Designing a minibinder against an ExbD/TolR family protein

Target, an ExbD/TolR family protein from Acinetobacter baumannii: RAARTLVTMPPRPSTPPPTNEKPPEIIDVRIDAAGKVFWNNQQVSDRKALETLFQGVVAKKDQDQIKLKPDQMAEYKNVAMVMATAQRLGVTKIGIVSSN

Starting binder, 93 residues: QNIYFNDIAEAARLPGGGKPRAILIFLLVFRQFAEDRGIPPKIIEKFLEELRKRLEEEAKTLSYDEFLDKAAEIHAEAYDEMKKAKEAAEAAQ

Structure prediction before any mutation:
């Protein structure tokens, strides 16, 4: 029971820490006129799916960069909702790109 | 062009539990979105100034999560009003 002594130095093994150390990526988040959201050109099915994707960004020590790309006819309310969702989940590297 | 990651990174250093950063991010996105849609800078700056003051006031009493929901709502309403102000200015021309 007390054989689990703290003197054993756990990290001599070469086992990498259980951290997400993948390099940061640049992620395009497009919002269309209907309010549909696309994550790197793949439509996101609903708000929970979007939240899961943002949680993956936050799990990285060096977060991905989120580039918001609202279509010209996108409504601002949908952009604001995506912004609020990302920030609530801890996304810190988020900005906007022209809709060219 | 028009990606403001450096400004947002600077805001991430601000104290205050993330609300000052959130305010800056909302305002920068609002400005860029409006500029891309041809809203005159004079009109944009008026609404940005009013938005900043309102967001700072709301931040005093709301939790972070409550603040983000309120901020998104306020920004959407302000954008609709800004579009009306642009249309009114064009009609007066």
């Amino acid at each position: 029971r007390a054989a689990r002594t703290l003197v054993t130095m756990p990290p001599r093994p070469s086992t990498p820490p259980p951290t997400n150390e993948k390099p940061p990526e640049i992620i395009d988040v497009r919002i269309d006129a209907a309010g549909k959201v696309f994550w790197n050109n793949q439509q996101v099915s609903d708000r929970k799916a979007l939240e899961t994707l943002f949680q993956g960004v936050v799990a990285k020590k060096d977060q991905d960069q989120i580039k918001l790309k609202p279509d010209q006819m996108a409504e601002y309310k949908n952009v604001a909702m995506v912004m609020a969702t990302a920030q609530r989940l801890g996304v810190t590297k988020i900005g906007i790109v022209s809709s060219n | 062009q028009n990606i403001y990651f450096n400004d947002i990174a600077e805001a991430a250093r601000l104290p205050g539990g993330g609300k000052p950063r959130a305010i800056l991010i909302f305002l920068l996105v609002f400005r860029q979105f409006a500029e891309d849609r041809g809203i005159p800078p004079k009109i944009i700056e008026k609404f940005l100034e009013e938005l900043r003051k309102r967001l700072e006031e709301e931040a005093k009493t709301l939790s972070y999560d409550e603040f983000l929901d309120k901020a998104a709502e306020i920004h959407a309403e302000a954008y609709d009003e800004m579009k009306k102000a642009k249309e009114a200015a064009e009609a007066a021309q």

The site spans a helical face of the target from Y76 to R88, the neighboring loop around Q72, and the strand from I94 to V97, which leads to S98. The binder meets it mainly with helices 2 and 4. All structures and binding effects here are computed, not measured. Each step mutates the binder and is compared with the current lead, the best design so far.

Step 1. F30H + D69N changes the starting design. F30, in helix 2, rests against target Y76, and D69, in helix 4, forms a salt bridge with target R88. Predicted binding is improved, and this becomes the current lead. H30 stays against Y76 and adds a backbone hydrogen bond, while N69 has no steady contact. The salt bridge appears dispensable, though neither mutation can be credited alone.

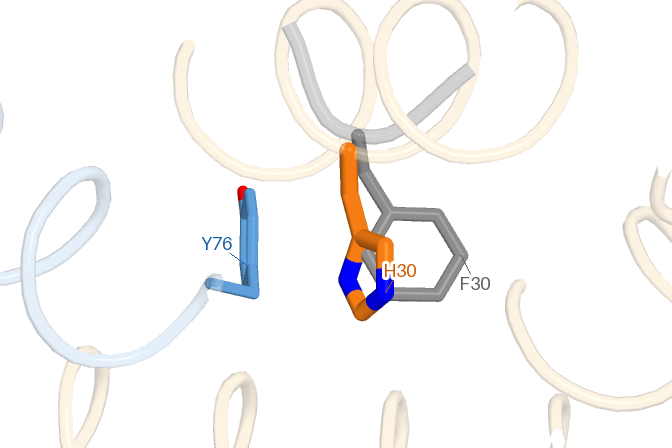
F30H beside target Y76, with the old side chain gray, the new one orange and target residues blue. Each close-up shows one of several predicted models, with close polar atoms joined by dashes; the discussion ignores those that don't recur across predictions.

Step 2. N2H + F33Y alters N2, which grazes target K67, I96 and V97, and F33 of helix 2, which sits among target P70, Y76, V79 and I96. Computed binding goes down. H2 makes no lasting contact; Y33 hydrogen-bonds to the target backbone at A74 and Y76 but leaves I96. A hydroxyl may suit this largely nonpolar pocket poorly.

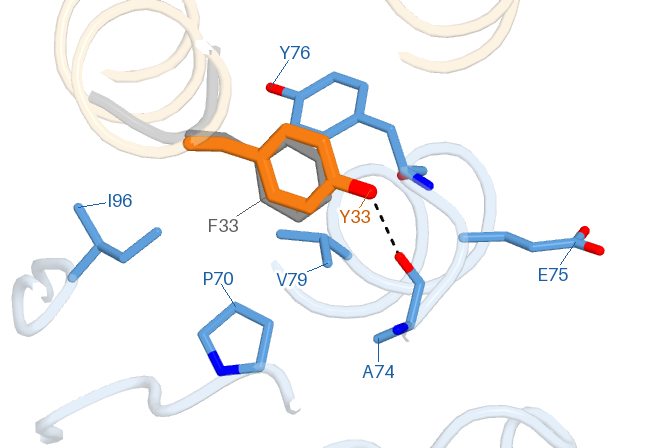
F33Y among target P70, A74, Y76, V79 and I96.

Step 3. In F26L + D65E, F26 of helix 2 covers target A80, M83 and A84, and D65 of helix 4 touches target R88. Predicted binding is essentially unchanged. L26 keeps only M83, E65 still meets R88, and binder L68 now reaches A84, perhaps compensating for the smaller side chain.

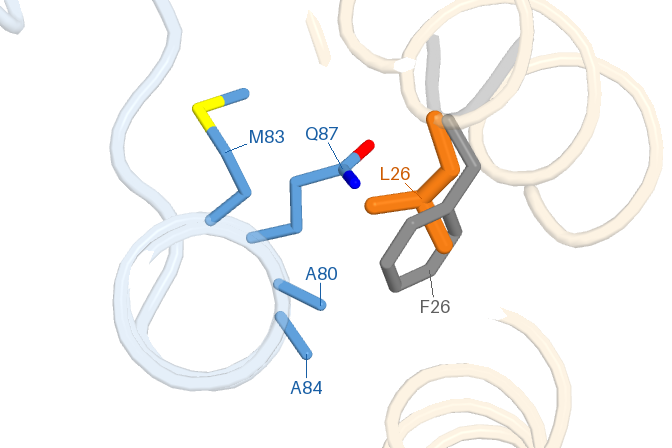
F26L near target A80, M83 and A84.

Step 4. I8F + D36E replaces I8, in helix 1 with no steady contact, and D36, in helix 2, which hydrogen-bonds to target S98 and the S99 backbone. The variant comes out behind in the prediction. The pose shifts, F8 reaches target I94 and G95, and E36 keeps S98 but loses S99. Either the added ring or the longer acid could be displacing the binder.

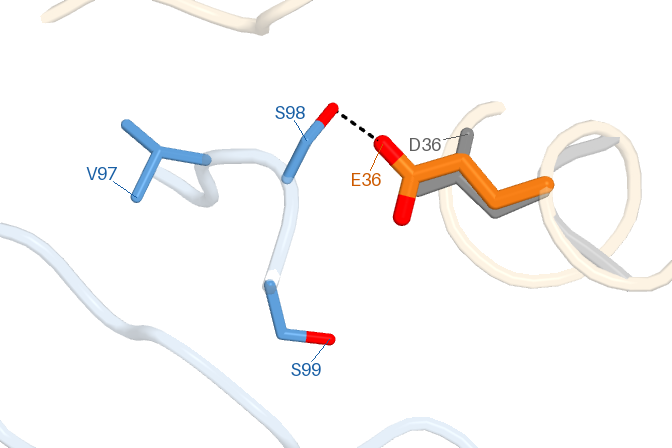
D36E near target V97, S98 and S99, with the old binder laid onto the new pose.

Step 5. I25V + F26K acts on helix 2, where I25 lies against target Q87 and F26 against target A80, M83 and A84. Computed binding goes down sharply. V25 touches M83 and Q87, while K26 abandons the nonpolar patch for a hydrogen bond to Q87. Since leucine was tolerated at 26, losing hydrophobic cover there is the likelier cause.

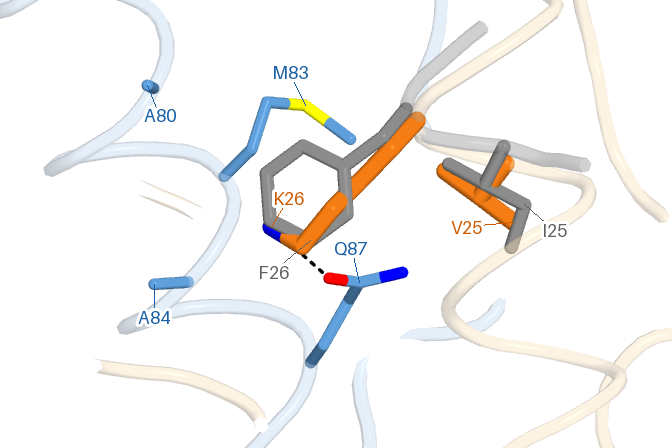
F26K + I25V near target A80, M83, A84 and Q87.

Step 6. F33L + L68A removes the ring lodged among target P70, Y76, V79 and I96, and trims a helix 4 leucine that leans on target Q87 and R88. The result is expected to be a much weaker binder. No reliable pose emerges; shrinking both side chains plausibly leaves too little nonpolar surface to seat the helices.

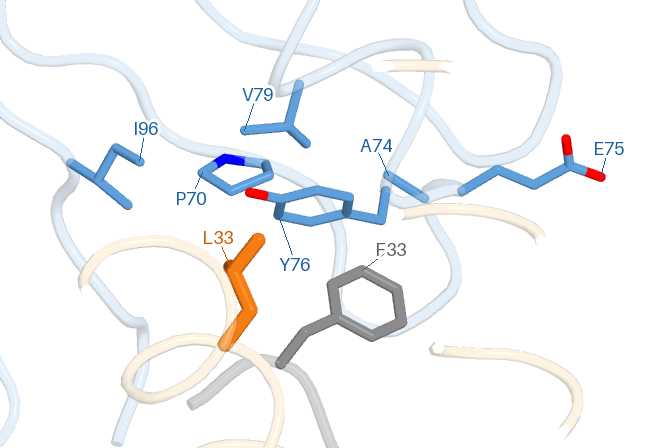
F33L with target P70, Y76, V79 and I96.

Step 7. N2Q + A9R involves N2, brushing target K67, I96 and V97, and A9 of helix 1, brushing target T92. Predicted binding stays about level. The pose shifts, Q2 skims target T8, and R9 finds no steady partner. Both positions seem peripheral.

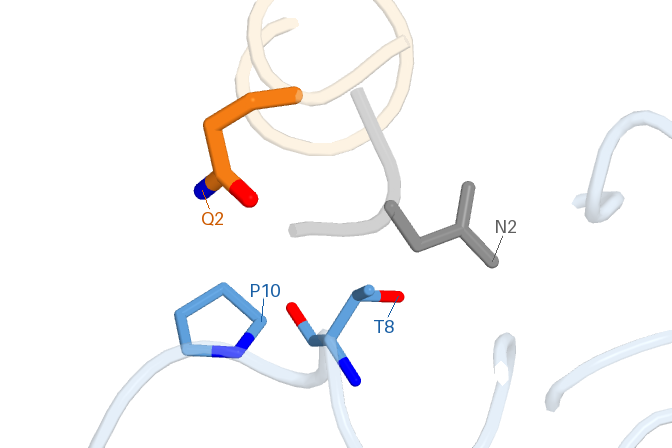
N2Q near target T8 and P10, with the old binder laid onto the new pose.

Step 8. P15M + H30L changes a loop proline with no steady contact and the histidine that touches and hydrogen-bonds to target Y76. Computed binding is much the same. M15 also stays clear of the target, and L30 lies against Y76 without the hydrogen bond, suggesting that this bond is optional.

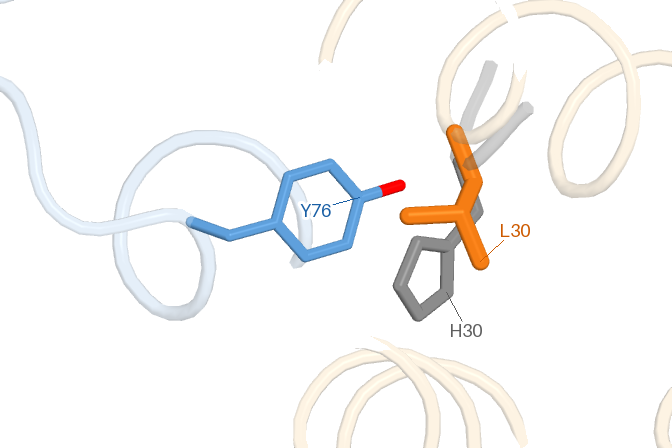
H30L beside target Y76.

Step 9. In F5Y + Y64F, the loop residue F5 contacts target I66, I94 and G95, while Y64 of helix 4 only grazes target Q87 and R88. The prediction shows no clear change. Y5 moves to target Q65 and K93, and F64 remains marginal. These edge positions apparently accept either ring.

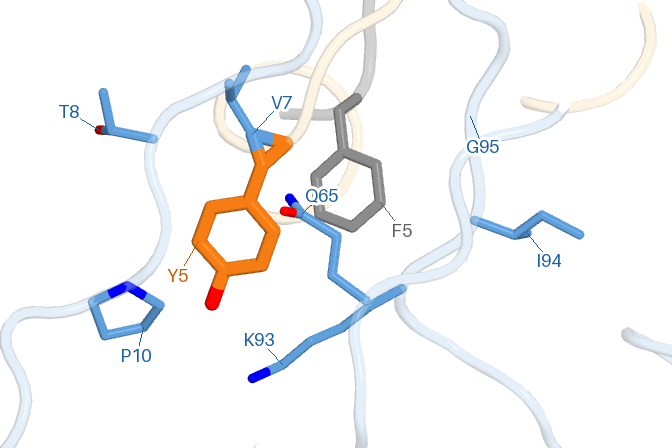
F5Y near target Q65, K93, I94 and G95.

Step 10. Q32I + A76R replaces Q32 of helix 2, against target I96, and A76 of helix 4, against target K77. Predicted binding is greatly reduced. The binder cannot be placed with confidence. A long, positive arginine could crowd and repel K77, but the effect of I32 cannot be separated from it.

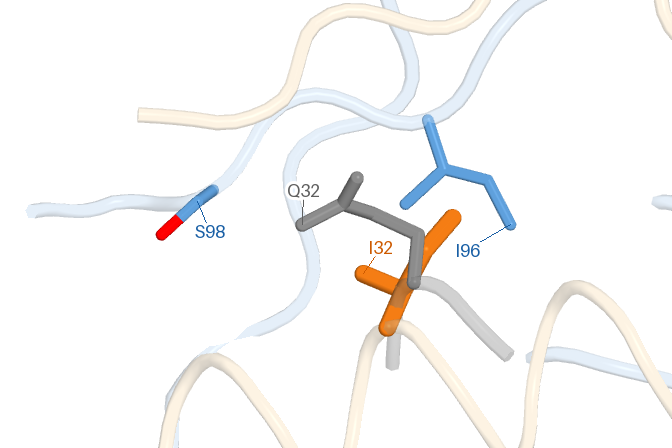
Q32I near target I96 and S98.

Step 11. H30F + A76G restores the original phenylalanine where H30 meets target Y76, and removes the methyl group touching target K77. The variant comes out far behind in the prediction. F30 keeps both the contact and a backbone hydrogen bond to Y76, whereas G76 loses K77 and only brushes Y76. Glycine may loosen helix 4, although undoing F30H could also contribute.

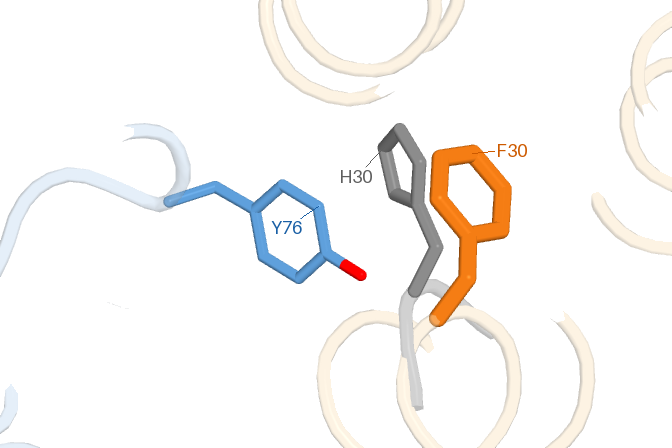
H30F beside target Y76.

Step 12. H30L + A72F changes H30, beside target Y76, and A72 of helix 4, which touches target A80. Predicted binding is about unchanged. L30 stays on Y76 and F72 extends to target M81, but binder F33, D36 and R37 each lose some contact. There seems to be room at 72, though the ring's gains may be offset elsewhere.

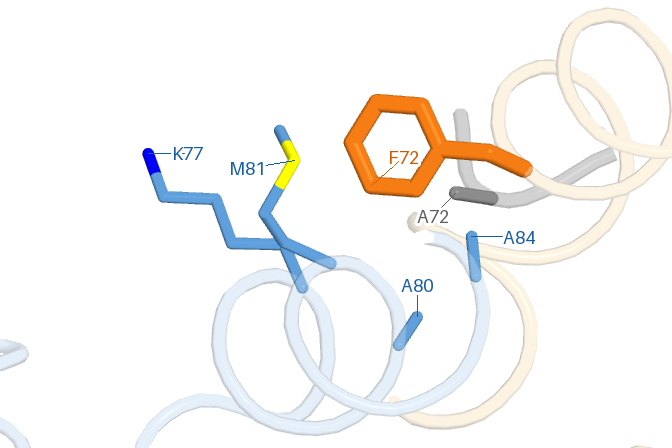
A72F near target K77, A80, M81 and A84.

Step 13. A9V + R37E alters A9, in slight contact with target T92, and R37 of helix 2, which hydrogen-bonds to the target backbone at P70, D71 and Q72. Computed binding goes down steeply, and no dependable pose is found. Position 9 accepted arginine earlier, so suspicion falls on E37, which cannot donate hydrogen bonds to backbone carbonyls as arginine does.

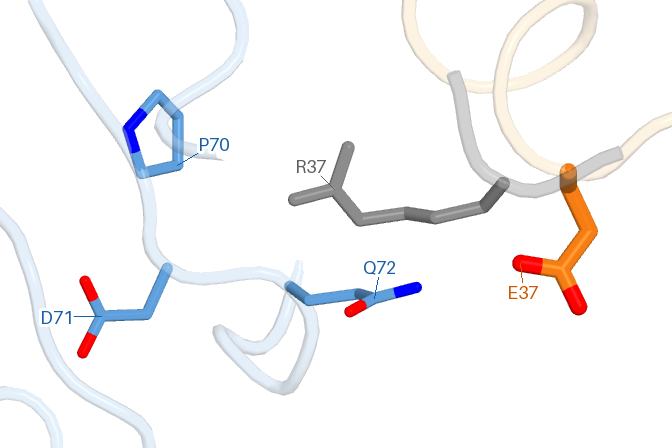
R37E with target P70, D71 and Q72.

Step 14. D36V + A72S replaces the aspartate bonded to target S98 and S99 and the alanine against target A80. This is expected to be a far weaker binder. Its placement is uncertain, leaving no contacts to read. Valine's side chain cannot hydrogen-bond, and serine brings polarity to a nonpolar patch, so either could be responsible.

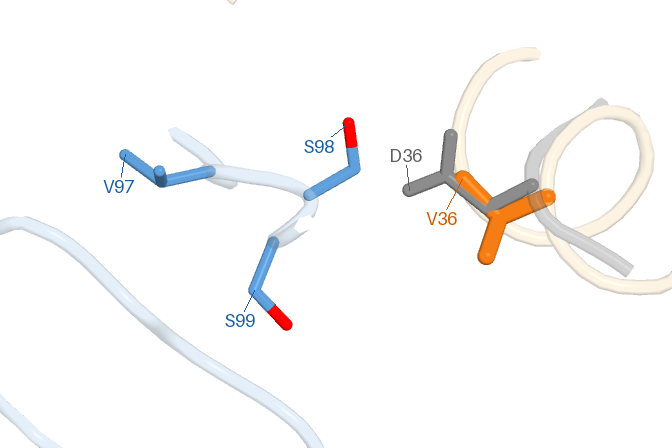
D36V with target V97, S98 and S99.

Step 15. In V29F + Y79T, V29 of helix 2 fits against target M83 and I96, and Y79 of helix 4 against target Y76. Predicted binding is reduced by a wide margin. F29 additionally reaches target L68, I94 and G95, and T79 still touches Y76, but binder F33 loses target I96 and binder R37 loses target P70. The ring may wedge helix 2 out of place, or threonine may cover Y76 too thinly.

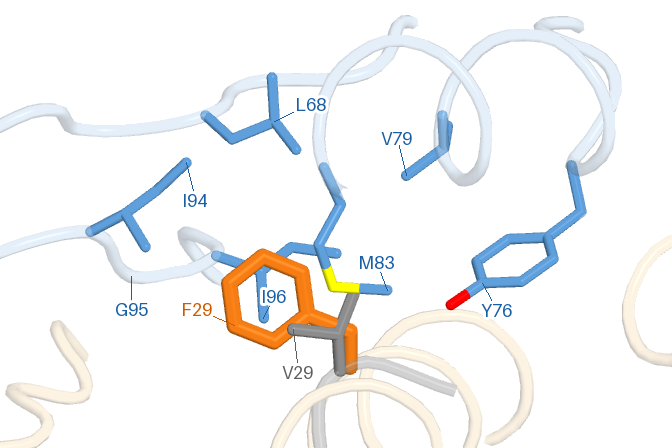
V29F among target L68, M83, I94, G95 and I96.

Step 16. H30L + D36E changes the residues hydrogen-bonded to target Y76 and to target S98 and S99, respectively. The pair comes out behind in the prediction. L30 and E36 still touch Y76 and S98, but without those bonds. H30L was tolerated in steps 8 and 12, and D36E also accompanied a decline in step 4, so glutamate is probably too long here.

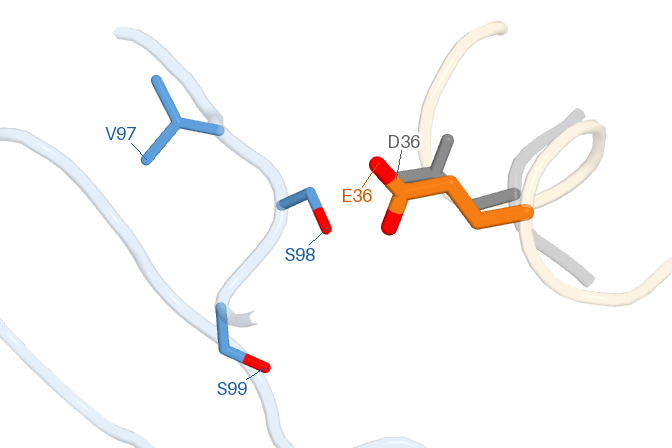
D36E near target V97, S98 and S99.

Step 17. H30F + R37N replaces H30, against target Y76, and R37, bonded to the target backbone from P70 to Q72. Computed binding goes down a long way. F30 retains contact with Y76, but N37 only skims Q72. Asparagine is likely too short to reach the loop, though F30 may share the blame.

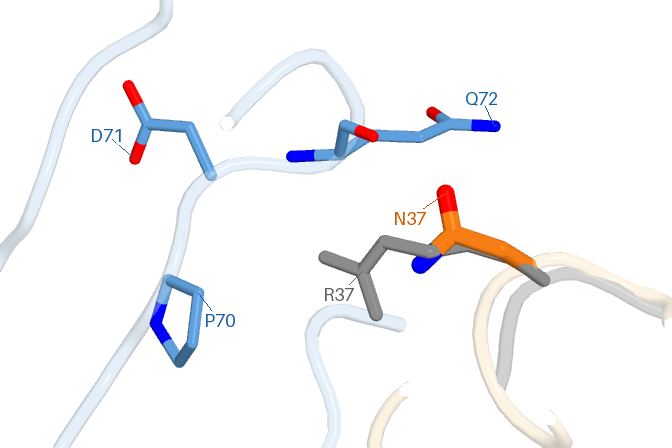
R37N near target P70, D71 and Q72.

Step 18. A72I + H75E changes helix 4, where A72 touches target A80 and H75 only brushes target Y76. Predicted binding is improved, and the variant becomes the current lead. I72 spreads over target A80, M81 and A84, while E75 hydrogen-bonds to Y76 and lies against Y76 and A80. Fuller nonpolar cover and the new polar contact could both help; their shares are unknown.

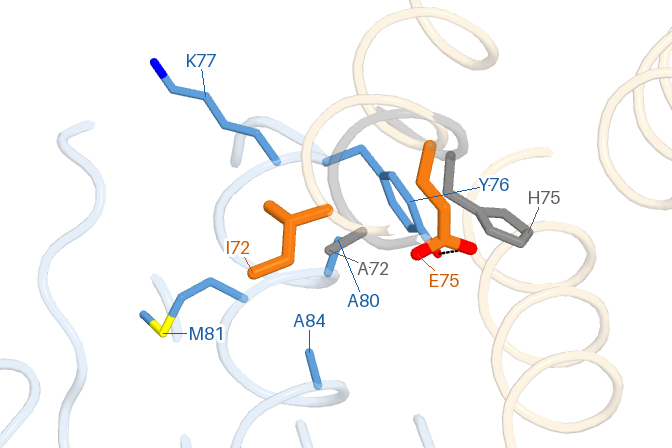
A72I + H75E with target Y76, K77, A80, M81 and A84.

Step 19. P15A + R37N alters P15, which has no steady contact, and R37, which in the current lead bonds to the target backbone at D71 and Q72. Predicted binding is severely reduced, with no trustworthy pose. Position 15 tolerated methionine, and every variant lacking R37 has fared poorly, which points to loss of the arginine.

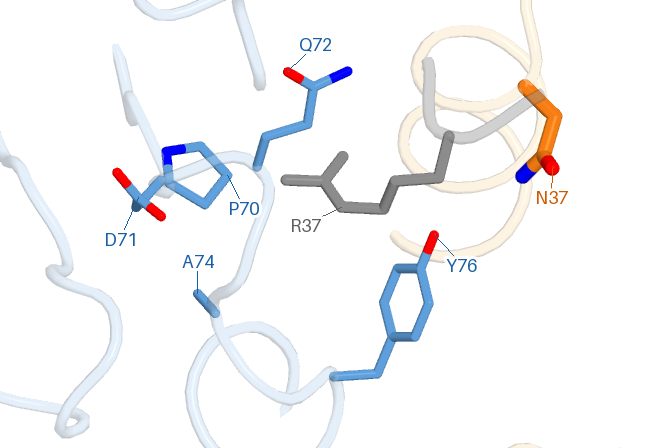
R37N with target P70, D71, Q72, A74 and Y76.

The best design overall is the lead from step 18, carrying F30H + D69N + A72I + H75E. It comes out ahead of the start in the prediction, with a confidently modelled interface.

Final binder: QNIYFNDIAEAARLPGGGKPRAILIFLLVHRQFAEDRGIPPKIIEKFLEELRKRLEEEAKTLSYDEFLNKAIEIEAEAYDEMKKAKEAAEAAQ

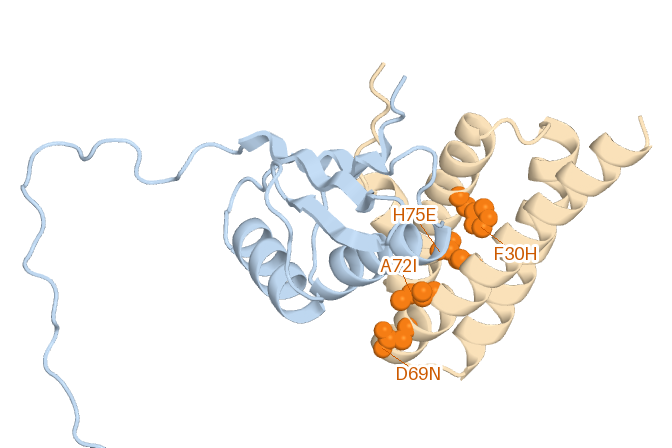
The final complex, with the target pale blue, the binder pale orange and side chains that differ from the start as orange spheres.

The predictions favor a closely fitted nonpolar core, although paired mutations make each assignment an inference. On binder helix 2, that means phenylalanine at 33 among target P70, Y76, V79 and I96, a compact valine at 29, and phenylalanine or leucine at 26 over target M83. Position 30 accepts histidine or leucine against target Y76. Polar anchors border this core: arginine at 37 for the target backbone at D71 and Q72, and a short aspartate at 36 beside target S98.

On binder helix 4, the predictions favor isoleucine at 72 over target A80, M81 and A84, together with glutamate at 75 bonding to target Y76. Alanine at 76, leucine at 68 and tyrosine at 79 are best retained, while the salt bridge to target R88 appears unnecessary. The changes to avoid are charge at binder position 26, a larger ring system or added hydroxyl in the core around 29 and 33, a smaller residue at 33, arginine or glycine at 76, and replacement of D36 or R37.